# Minibinder design against a DNA ligase D phosphoesterase domain

The target is DNA ligase D, a 3'-phosphoesterase domain-containing protein from Nocardioides.

Target sequence: MTSRFVLHDHRKPSPHFDLRLEEDGVLRSWAVPKGLPDDSAHDRLAVIVGDHDLDHVAYEDEHKTIADEGTWEEHDRDERRFVFSLHGRDGVRRYALIHTGGNQWLLHLTKEQPRSG

Starting binder: QNIYEKAAKLQIDYVRDFAEEDGDKEEARKMLKKLEKYLEKIRKSPENARKFFLKAAKLFDEFLERYVLQ

A model of the two together, with the target as the first chain:
Amino acid sequence: MTSRFVLHDHRKPSPHFDLRLEEDGVLRSWAVPKGLPDDSAHDRLAVIVGDHDLDHVAYEDEHKTIADEGTWEEHDRDERRFVFSLHGRDGVRRYALIHTGGNQWLLHLTKEQPRSG
Amino acid sequence: QNIYEKAAKLQIDYVRDFAEEDGDKEEARKMLKKLEKYLEKIRKSPENARKFFLKAAKLFDEFLERYVLQ
Repeated sequence: MTSRFVLHDHRKPSPHFDLRLEEDGVLRSWAVPKGLPDDSAHDRLAVIVGDHDLDHVAYEDEHKTIADEGTWEEHDRDERRFVFSLHGRDGVRRYALIHTGGNQWLLHLTKEQPRSG
Repeated sequence: QNIYEKAAKLQIDYVRDFAEEDGDKEEARKMLKKLEKYLEKIRKSPENARKFFLKAAKLFDEFLERYVLQ
């Protein structure tokens, strides 16, 4: 059994993305206002938000659509760093969330990527 | 550049983009002035960067909750 992820593309009240990872019966969620990083040189903002019910994983409406989906896999985690891979529609990419303070994180596309693909 | 300067710049870039769209331009401009002051403090005092960043982060979180997130 693998845990699901979804990247929601949110249109209201202002455009942003939400990254949601299934864990412990809920969706752990970060707002990622500009989306996931496309390269390892340019980090993106992530802001941890409240957990969502699992029913939200497939949720869509006129203002919220699924931009990517699949499963996720943990590689390492402590209070300041969370390393994981997303197995999405276009393949596997590994990221790090780095806690900067309060609800603020940086989302980084790691330079080293999974070799198992 | 330290991680706090990078993060503060990203907050400012976001609010600047927000201000250029139709919406709460006045509030976005007020927020930009506050965030830019904290970025300058981070740059001038790297040894206190985390302290200044935490203040900026609180303001940015409140902005997101009010105008961006549901």

All structures and binding outcomes here are computer predictions, not measurements.

## 1. A7->W/V68->R

Binder A7, in helix 1, grazes target L45 and L106, while V68, in helix 3, rests against target S14 and H16. The variant is predicted to bind far worse and is dropped. Its placement is too uncertain to assign contacts, though either large side chain could crowd the interface.

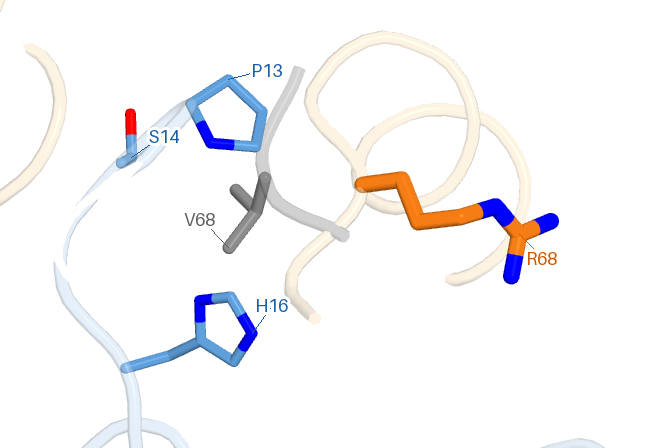
V68->R, overlaid on the parent's pose near target P13, S14 and H16, with the old side chain gray, the new one orange and target residues blue. Throughout, dashed lines are the polar contacts of just the one model drawn; the description keeps to bonds found in a majority of the models.

## 2. A57->T/Q70->F

A57, in helix 3, touches target Q104, and the terminal Q70 touches target P13. This pair ranks worse, so the parent stays. T57 meets target G101 instead, and F70 only brushes P13. Threonine's branching, which suits helices poorly, may contribute.

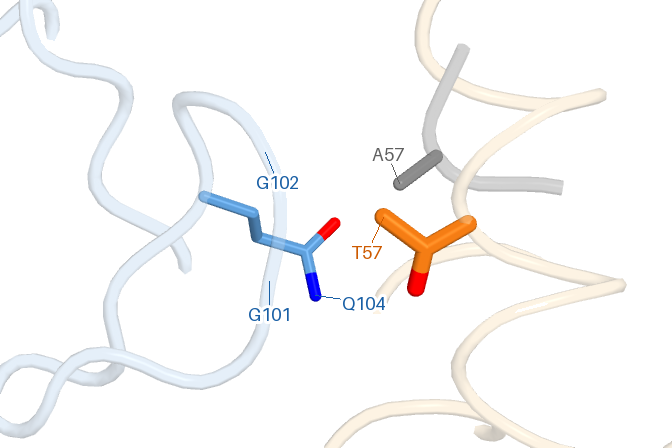
A57->T beside target G101, G102 and Q104.

## 3. E21->D/L54->F

Loop residue E21 skims target P15, and L54, in helix 3, lies against target G101. The predicted effect is strongly negative, and neither replacement is kept. The shorter D21 makes no lasting contact, F54 gains no new partner, and binder L64 leaves target V47. These changes hardly explain so large a drop.

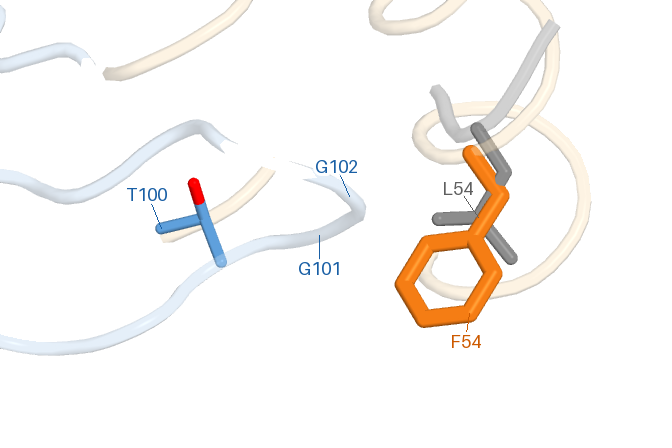
L54->F beside target T100, G101 and G102.

## 4. A7->Q/D61->E

A7 has only slight contact with target L45 and L106, and D61, in helix 3, hydrogen-bonds to target Q104. The replacements are predicted to improve binding and form the new parent.

Q7 contacts target L45 and T100 and hydrogen-bonds to Q104 and the W105 backbone. E61 keeps its Q104 bond, adds one to target N103 and reaches V47. Longer, flexible polar side chains appear to suit this polar patch, although the credit cannot be divided.

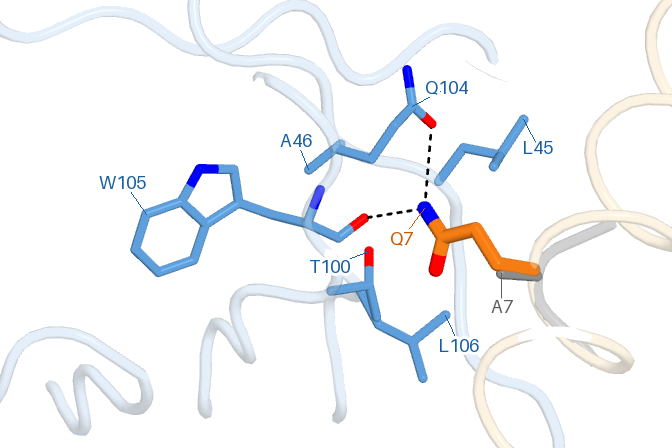
A7->Q among target L45, A46, T100, Q104, W105 and L106.

## 5. Y14->E/D17->G

In helix 1, Y14 lies against target P33 and K34, and D17 forms a salt bridge with K34. The variant is predicted to bind worse and is set aside. E14 retains both neighbors and takes over the salt bridge, while G17 loses contact. Relocating the charge may not compensate for losing a hydrophobic ring and putting glycine in a helix.

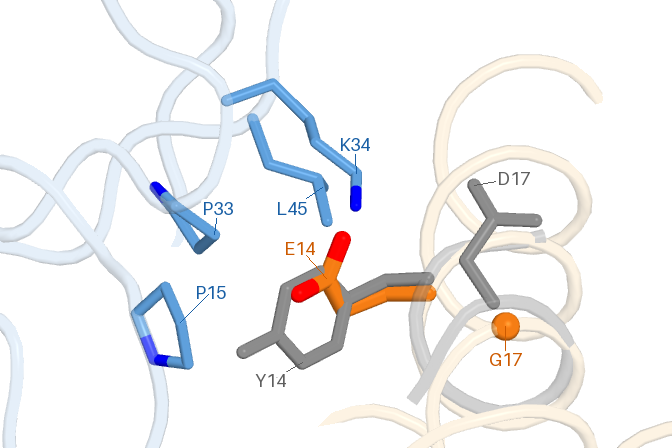
Y14->E/D17->G near target P15, P33, K34 and L45.

## 6. L69->W/Q70->I

In the binder's tail, L69 touches target H16 and A31, and Q70 touches target P13. The pair is predicted to be harmful and is discarded. Those contacts persist, and W69 also reaches target V47 and V49, but binder V68 loses its backbone hydrogen bond with H16. The larger ring may shift the tail.

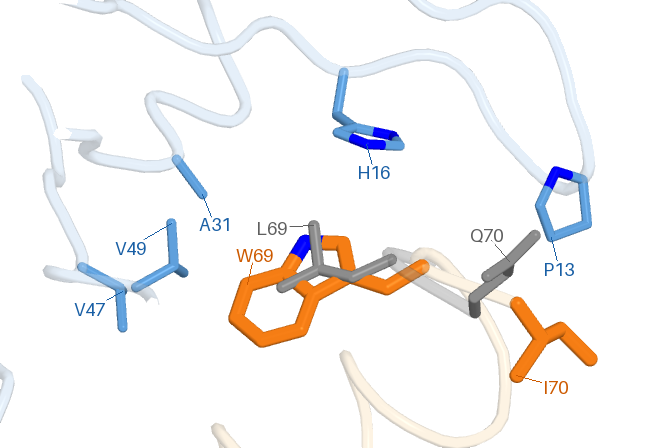
L69->W/Q70->I with target P13, H16, A31, V47 and V49.

## 7. Y14->I/F18->Y

Y14 contacts target P33 and K34, and F18, a helical turn away, contacts target S14. This variant ranks better and becomes the parent. I14 adds target L45 to its neighbors, Y18 stays against S14, and binder L64 now meets P33. Isoleucine plausibly fits the nonpolar surface of P33 and L45 more closely, though Y18 may contribute too.

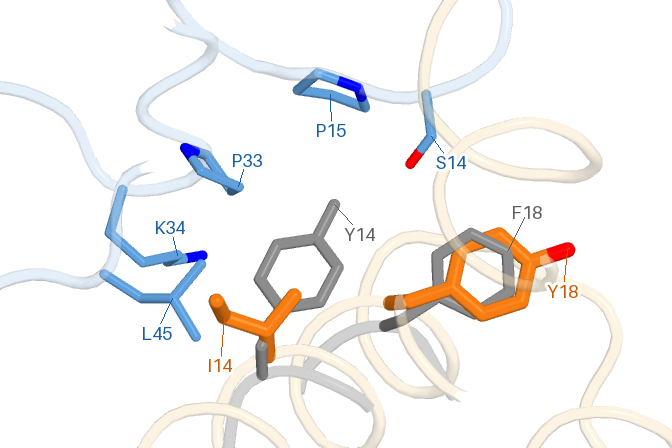
Y14->I/F18->Y with target S14, P15, P33, K34 and L45.

## 8. F53->H/E65->R

In helix 3, F53 rests on target T100, G101 and Q104, while E65 has no persistent partner. The predicted effect is positive, and both replacements are carried forward. H53 still touches T100 and Q104 and now hydrogen-bonds to T100's side chain and backbone, which phenylalanine's ring cannot do. That is the likelier explanation, since R65 makes no stable contact, but a charge effect remains possible.

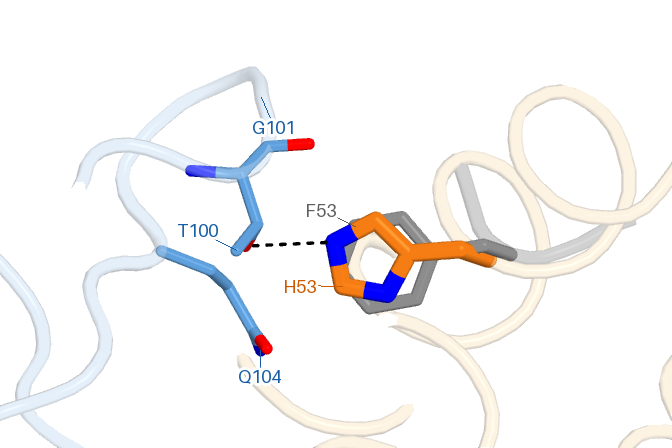
F53->H beside target T100, G101 and Q104.

## 9. K6->Y/R50->S

K6, in helix 1, forms a salt bridge with target D43 and touches L106. R50, in helix 3, hydrogen-bonds to the target T100 backbone, despite lying near the similarly charged target R80. The replacements are predicted to impair binding, so the parent stands. Y6 trades the salt bridge for a bond to D43's backbone, and S50 loses contact. Either loss could outweigh relief from the repulsion.

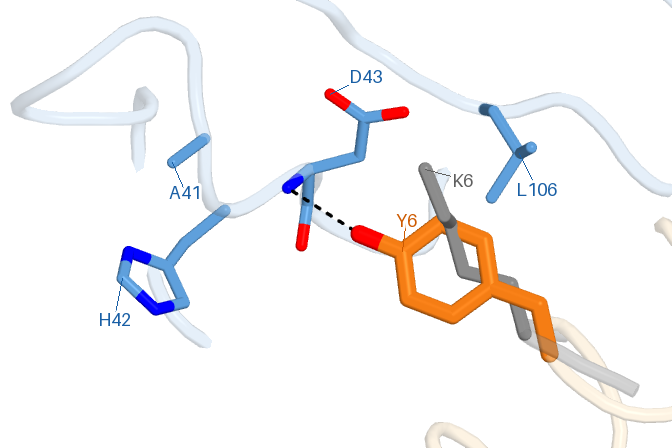
K6->Y near target A41, H42, D43 and L106.

## 10. A57->L/L69->F

A57 sits against target Q104, and L69 against target H16 and A31. The variant ranks far worse and is dropped. L57 adds target G101, while F69 exchanges H16 for target V49. Binder Q7 loses its bond to the target W105 backbone, and H53 its bond to T100's side chain, suggesting that added bulk displaces the helices.

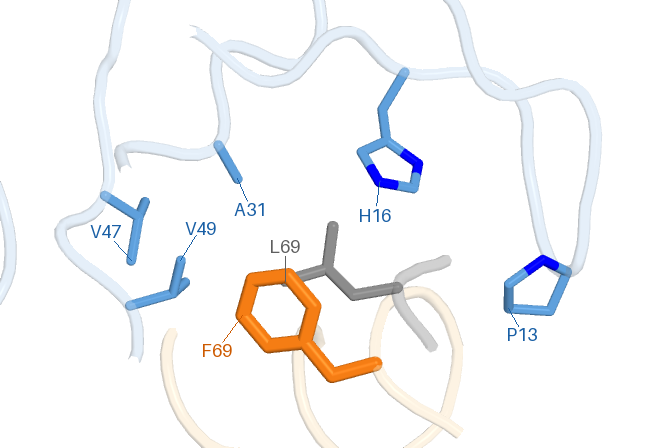
L69->F with target P13, H16, A31, V47 and V49.

## 11. H53->Y/V68->L

H53 hydrogen-bonds to target T100's side chain and backbone. V68 touches target S14 and H16, bonding to both through its own backbone. Predicted binding is much worse, and the parent is retained. Y53 loses the T100 backbone bond, L68 loses S14, and binder L69 slips off H16. Both positions may be sensitive to size.

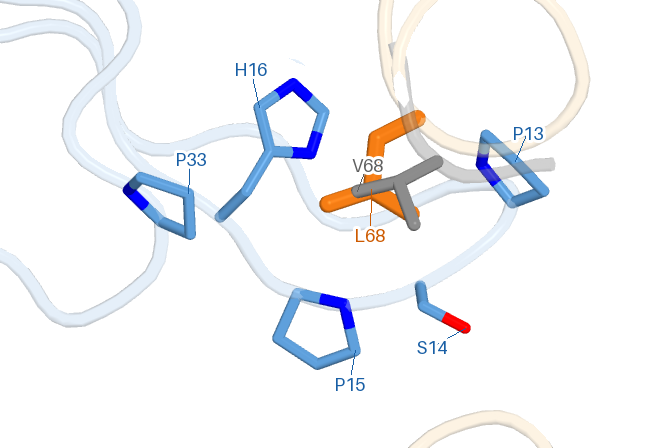
V68->L with target P13, S14, P15, H16 and P33.

## 12. Q11->Y/I14->V

Q11, in helix 1, touches target L45 and hydrogen-bonds to Q104, while I14 spans target P33, K34 and L45. The pair is predicted to be very harmful and is not kept. Y11 touches Q104 without the bond, the shorter V14 misses L45, and binder H53 loses some of its contacts. Either replacement could be responsible.

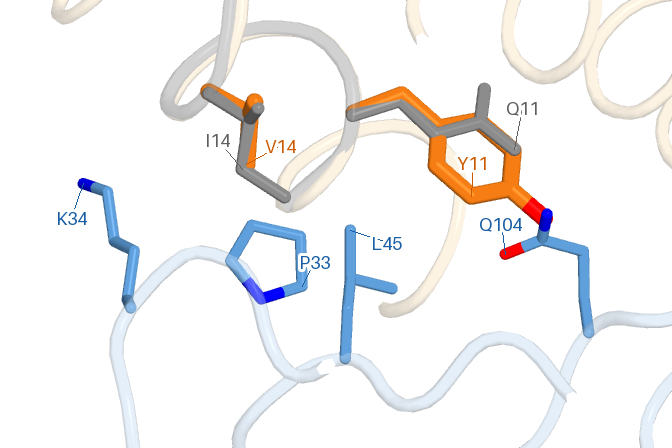
Q11->Y/I14->V with target P33, K34, L45 and Q104.

## 13. R50->V/L69->Y

R50 bonds to the target T100 backbone, and L69 contacts target H16 and A31. The variant ranks worse, leaving the parent unchanged. Y69 keeps both neighbors, but V50 loses contact, as serine did. Arginine's reach may matter, although every aromatic tried at position 69 also accompanies a decline.

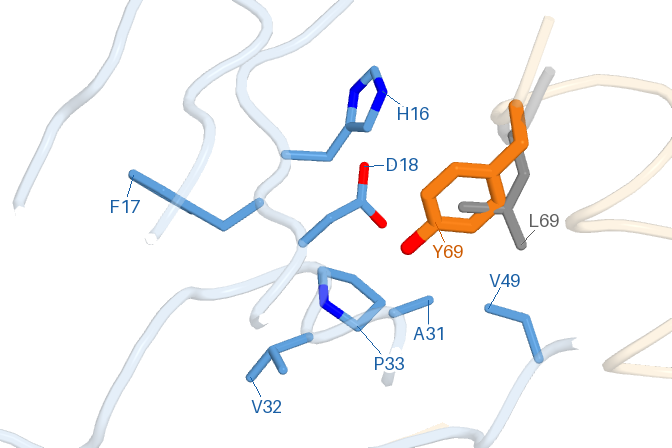
L69->Y with target H16, F17, D18, A31, V32, P33 and V49.

## 14. Y18->F/F60->Y

Y18 lies against target S14, and F60, in helix 3, against target L45. The predicted effect is strongly negative, and the variant is discarded. F18 only grazes S14, and binder V68 loses its backbone bond there. Y60 still touches L45, but its hydroxyl may be poorly accommodated in these nonpolar surroundings.

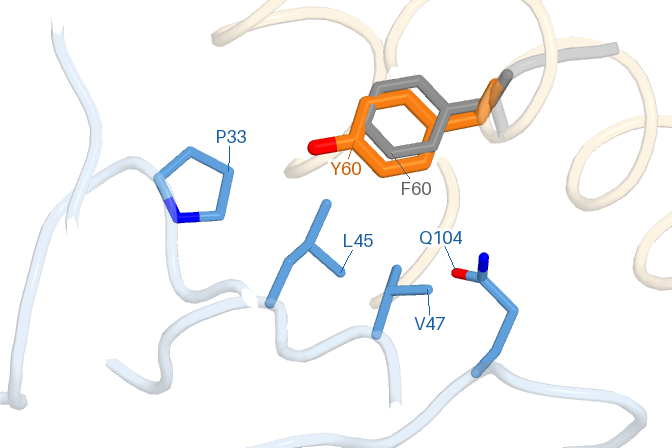
F60->Y with target P33, L45, V47 and Q104.

## 15. H53->F/F60->Y

H53 hydrogen-bonds to target T100, and F60 contacts target L45. These replacements are predicted to impair binding greatly, so the parent stays. F53 touches T100 and Q104 without hydrogen bonds, while Y60 remains on L45. The result fits a preference for histidine, but Y60 also features in the previous round's large drop.

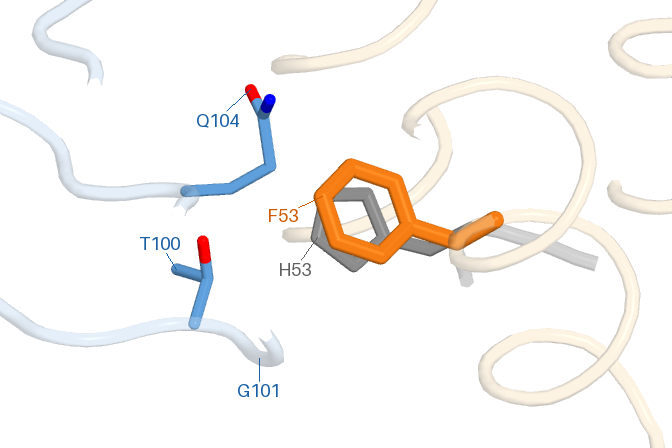
H53->F beside target T100, G101 and Q104.

## 16. E21->D/A57->Q

In this parent, E21 forms a salt bridge with target K34, and A57 touches target Q104. The variant is predicted to bind far worse and is set aside. D21 loses the bridge, probably for lack of reach. Q57 gains a bond to the target G102 backbone, yet binder Q7 and H53 lose the same bonds as with L57, again suggesting crowding.

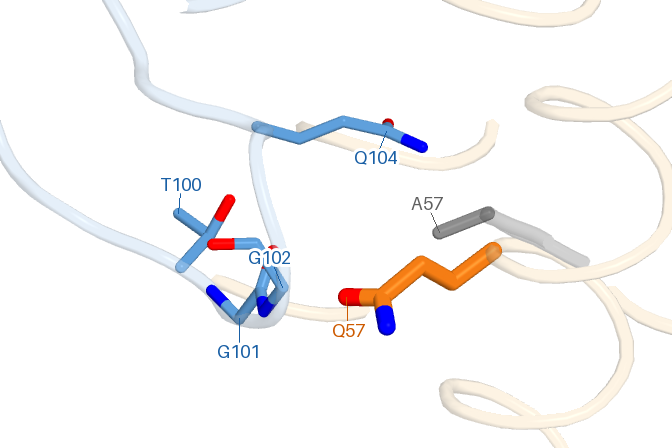
A57->Q with target T100, G101, G102 and Q104.

## 17. L10->S/I14->V

L10, in helix 1, contacts target R44 and L45, and I14 contacts target P33, K34 and L45. The pair ranks far worse and is dropped. S10 loses R44, and V14 again misses L45. Shrinking both side chains probably leaves this hydrophobic patch poorly covered.

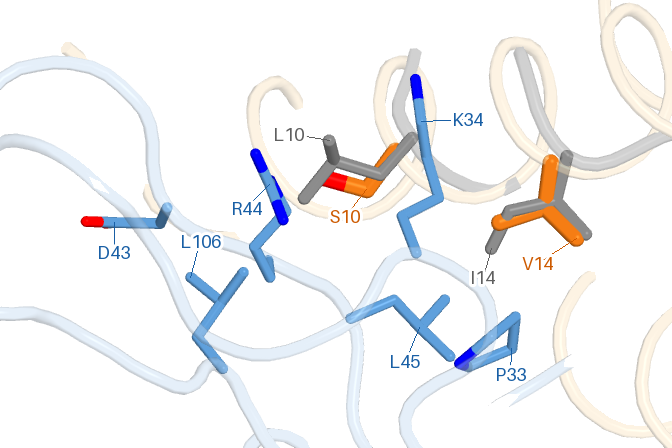
L10->S/I14->V with target P33, K34, D43, R44, L45 and L106.

## The best design and what the target favors

The best design is the parent from round 8, carrying A7->Q/Y14->I/F18->Y/F53->H/D61->E/E65->R. It is predicted to bind far better than the start, with a confidently modelled interface.

Final binder: QNIYEKQAKLQIDIVRDYAEEDGDKEEARKMLKKLEKYLEKIRKSPENARKFHLKAAKLFEEFLRRYVLQ

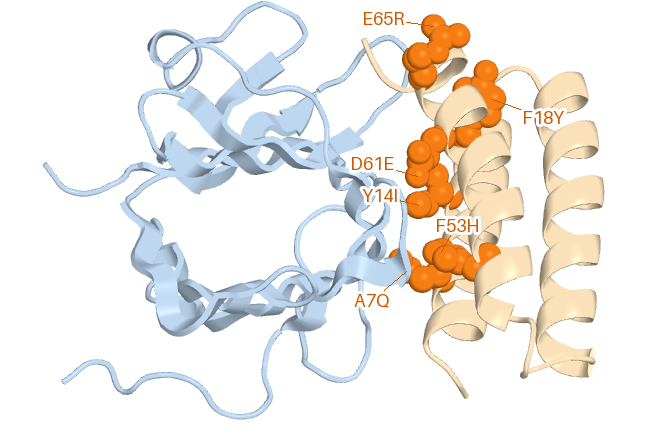
The final complex, with the target pale blue, the binder pale orange and side chains that differ from the start as orange spheres.

Because replacements come in pairs, preferences at single positions are inferences. The predictions favor hydrophobic cover over target L45 and P33, supplied by binder L10, I14, F60 and L64, with I3 against target I98 and L106.

Along target T100 to W105, they favor hydrogen-bonding side chains at binder Q7, Q11, R50, H53 and E61, with a small alanine at 57. At the edges, binder K6 pairs with target D43, and binder D17 and E21 with target K34. Binder Y18 and V68 meet target S14, while L69 covers target H16 and A31.

The predictions argue against enlarging binder positions 57 or 68, placing aromatics at 69 or tyrosine at 60, and shortening L10, I14, E21 or R50. A new contact is a poor guide on its own when the hydrogen bonds around it are lost.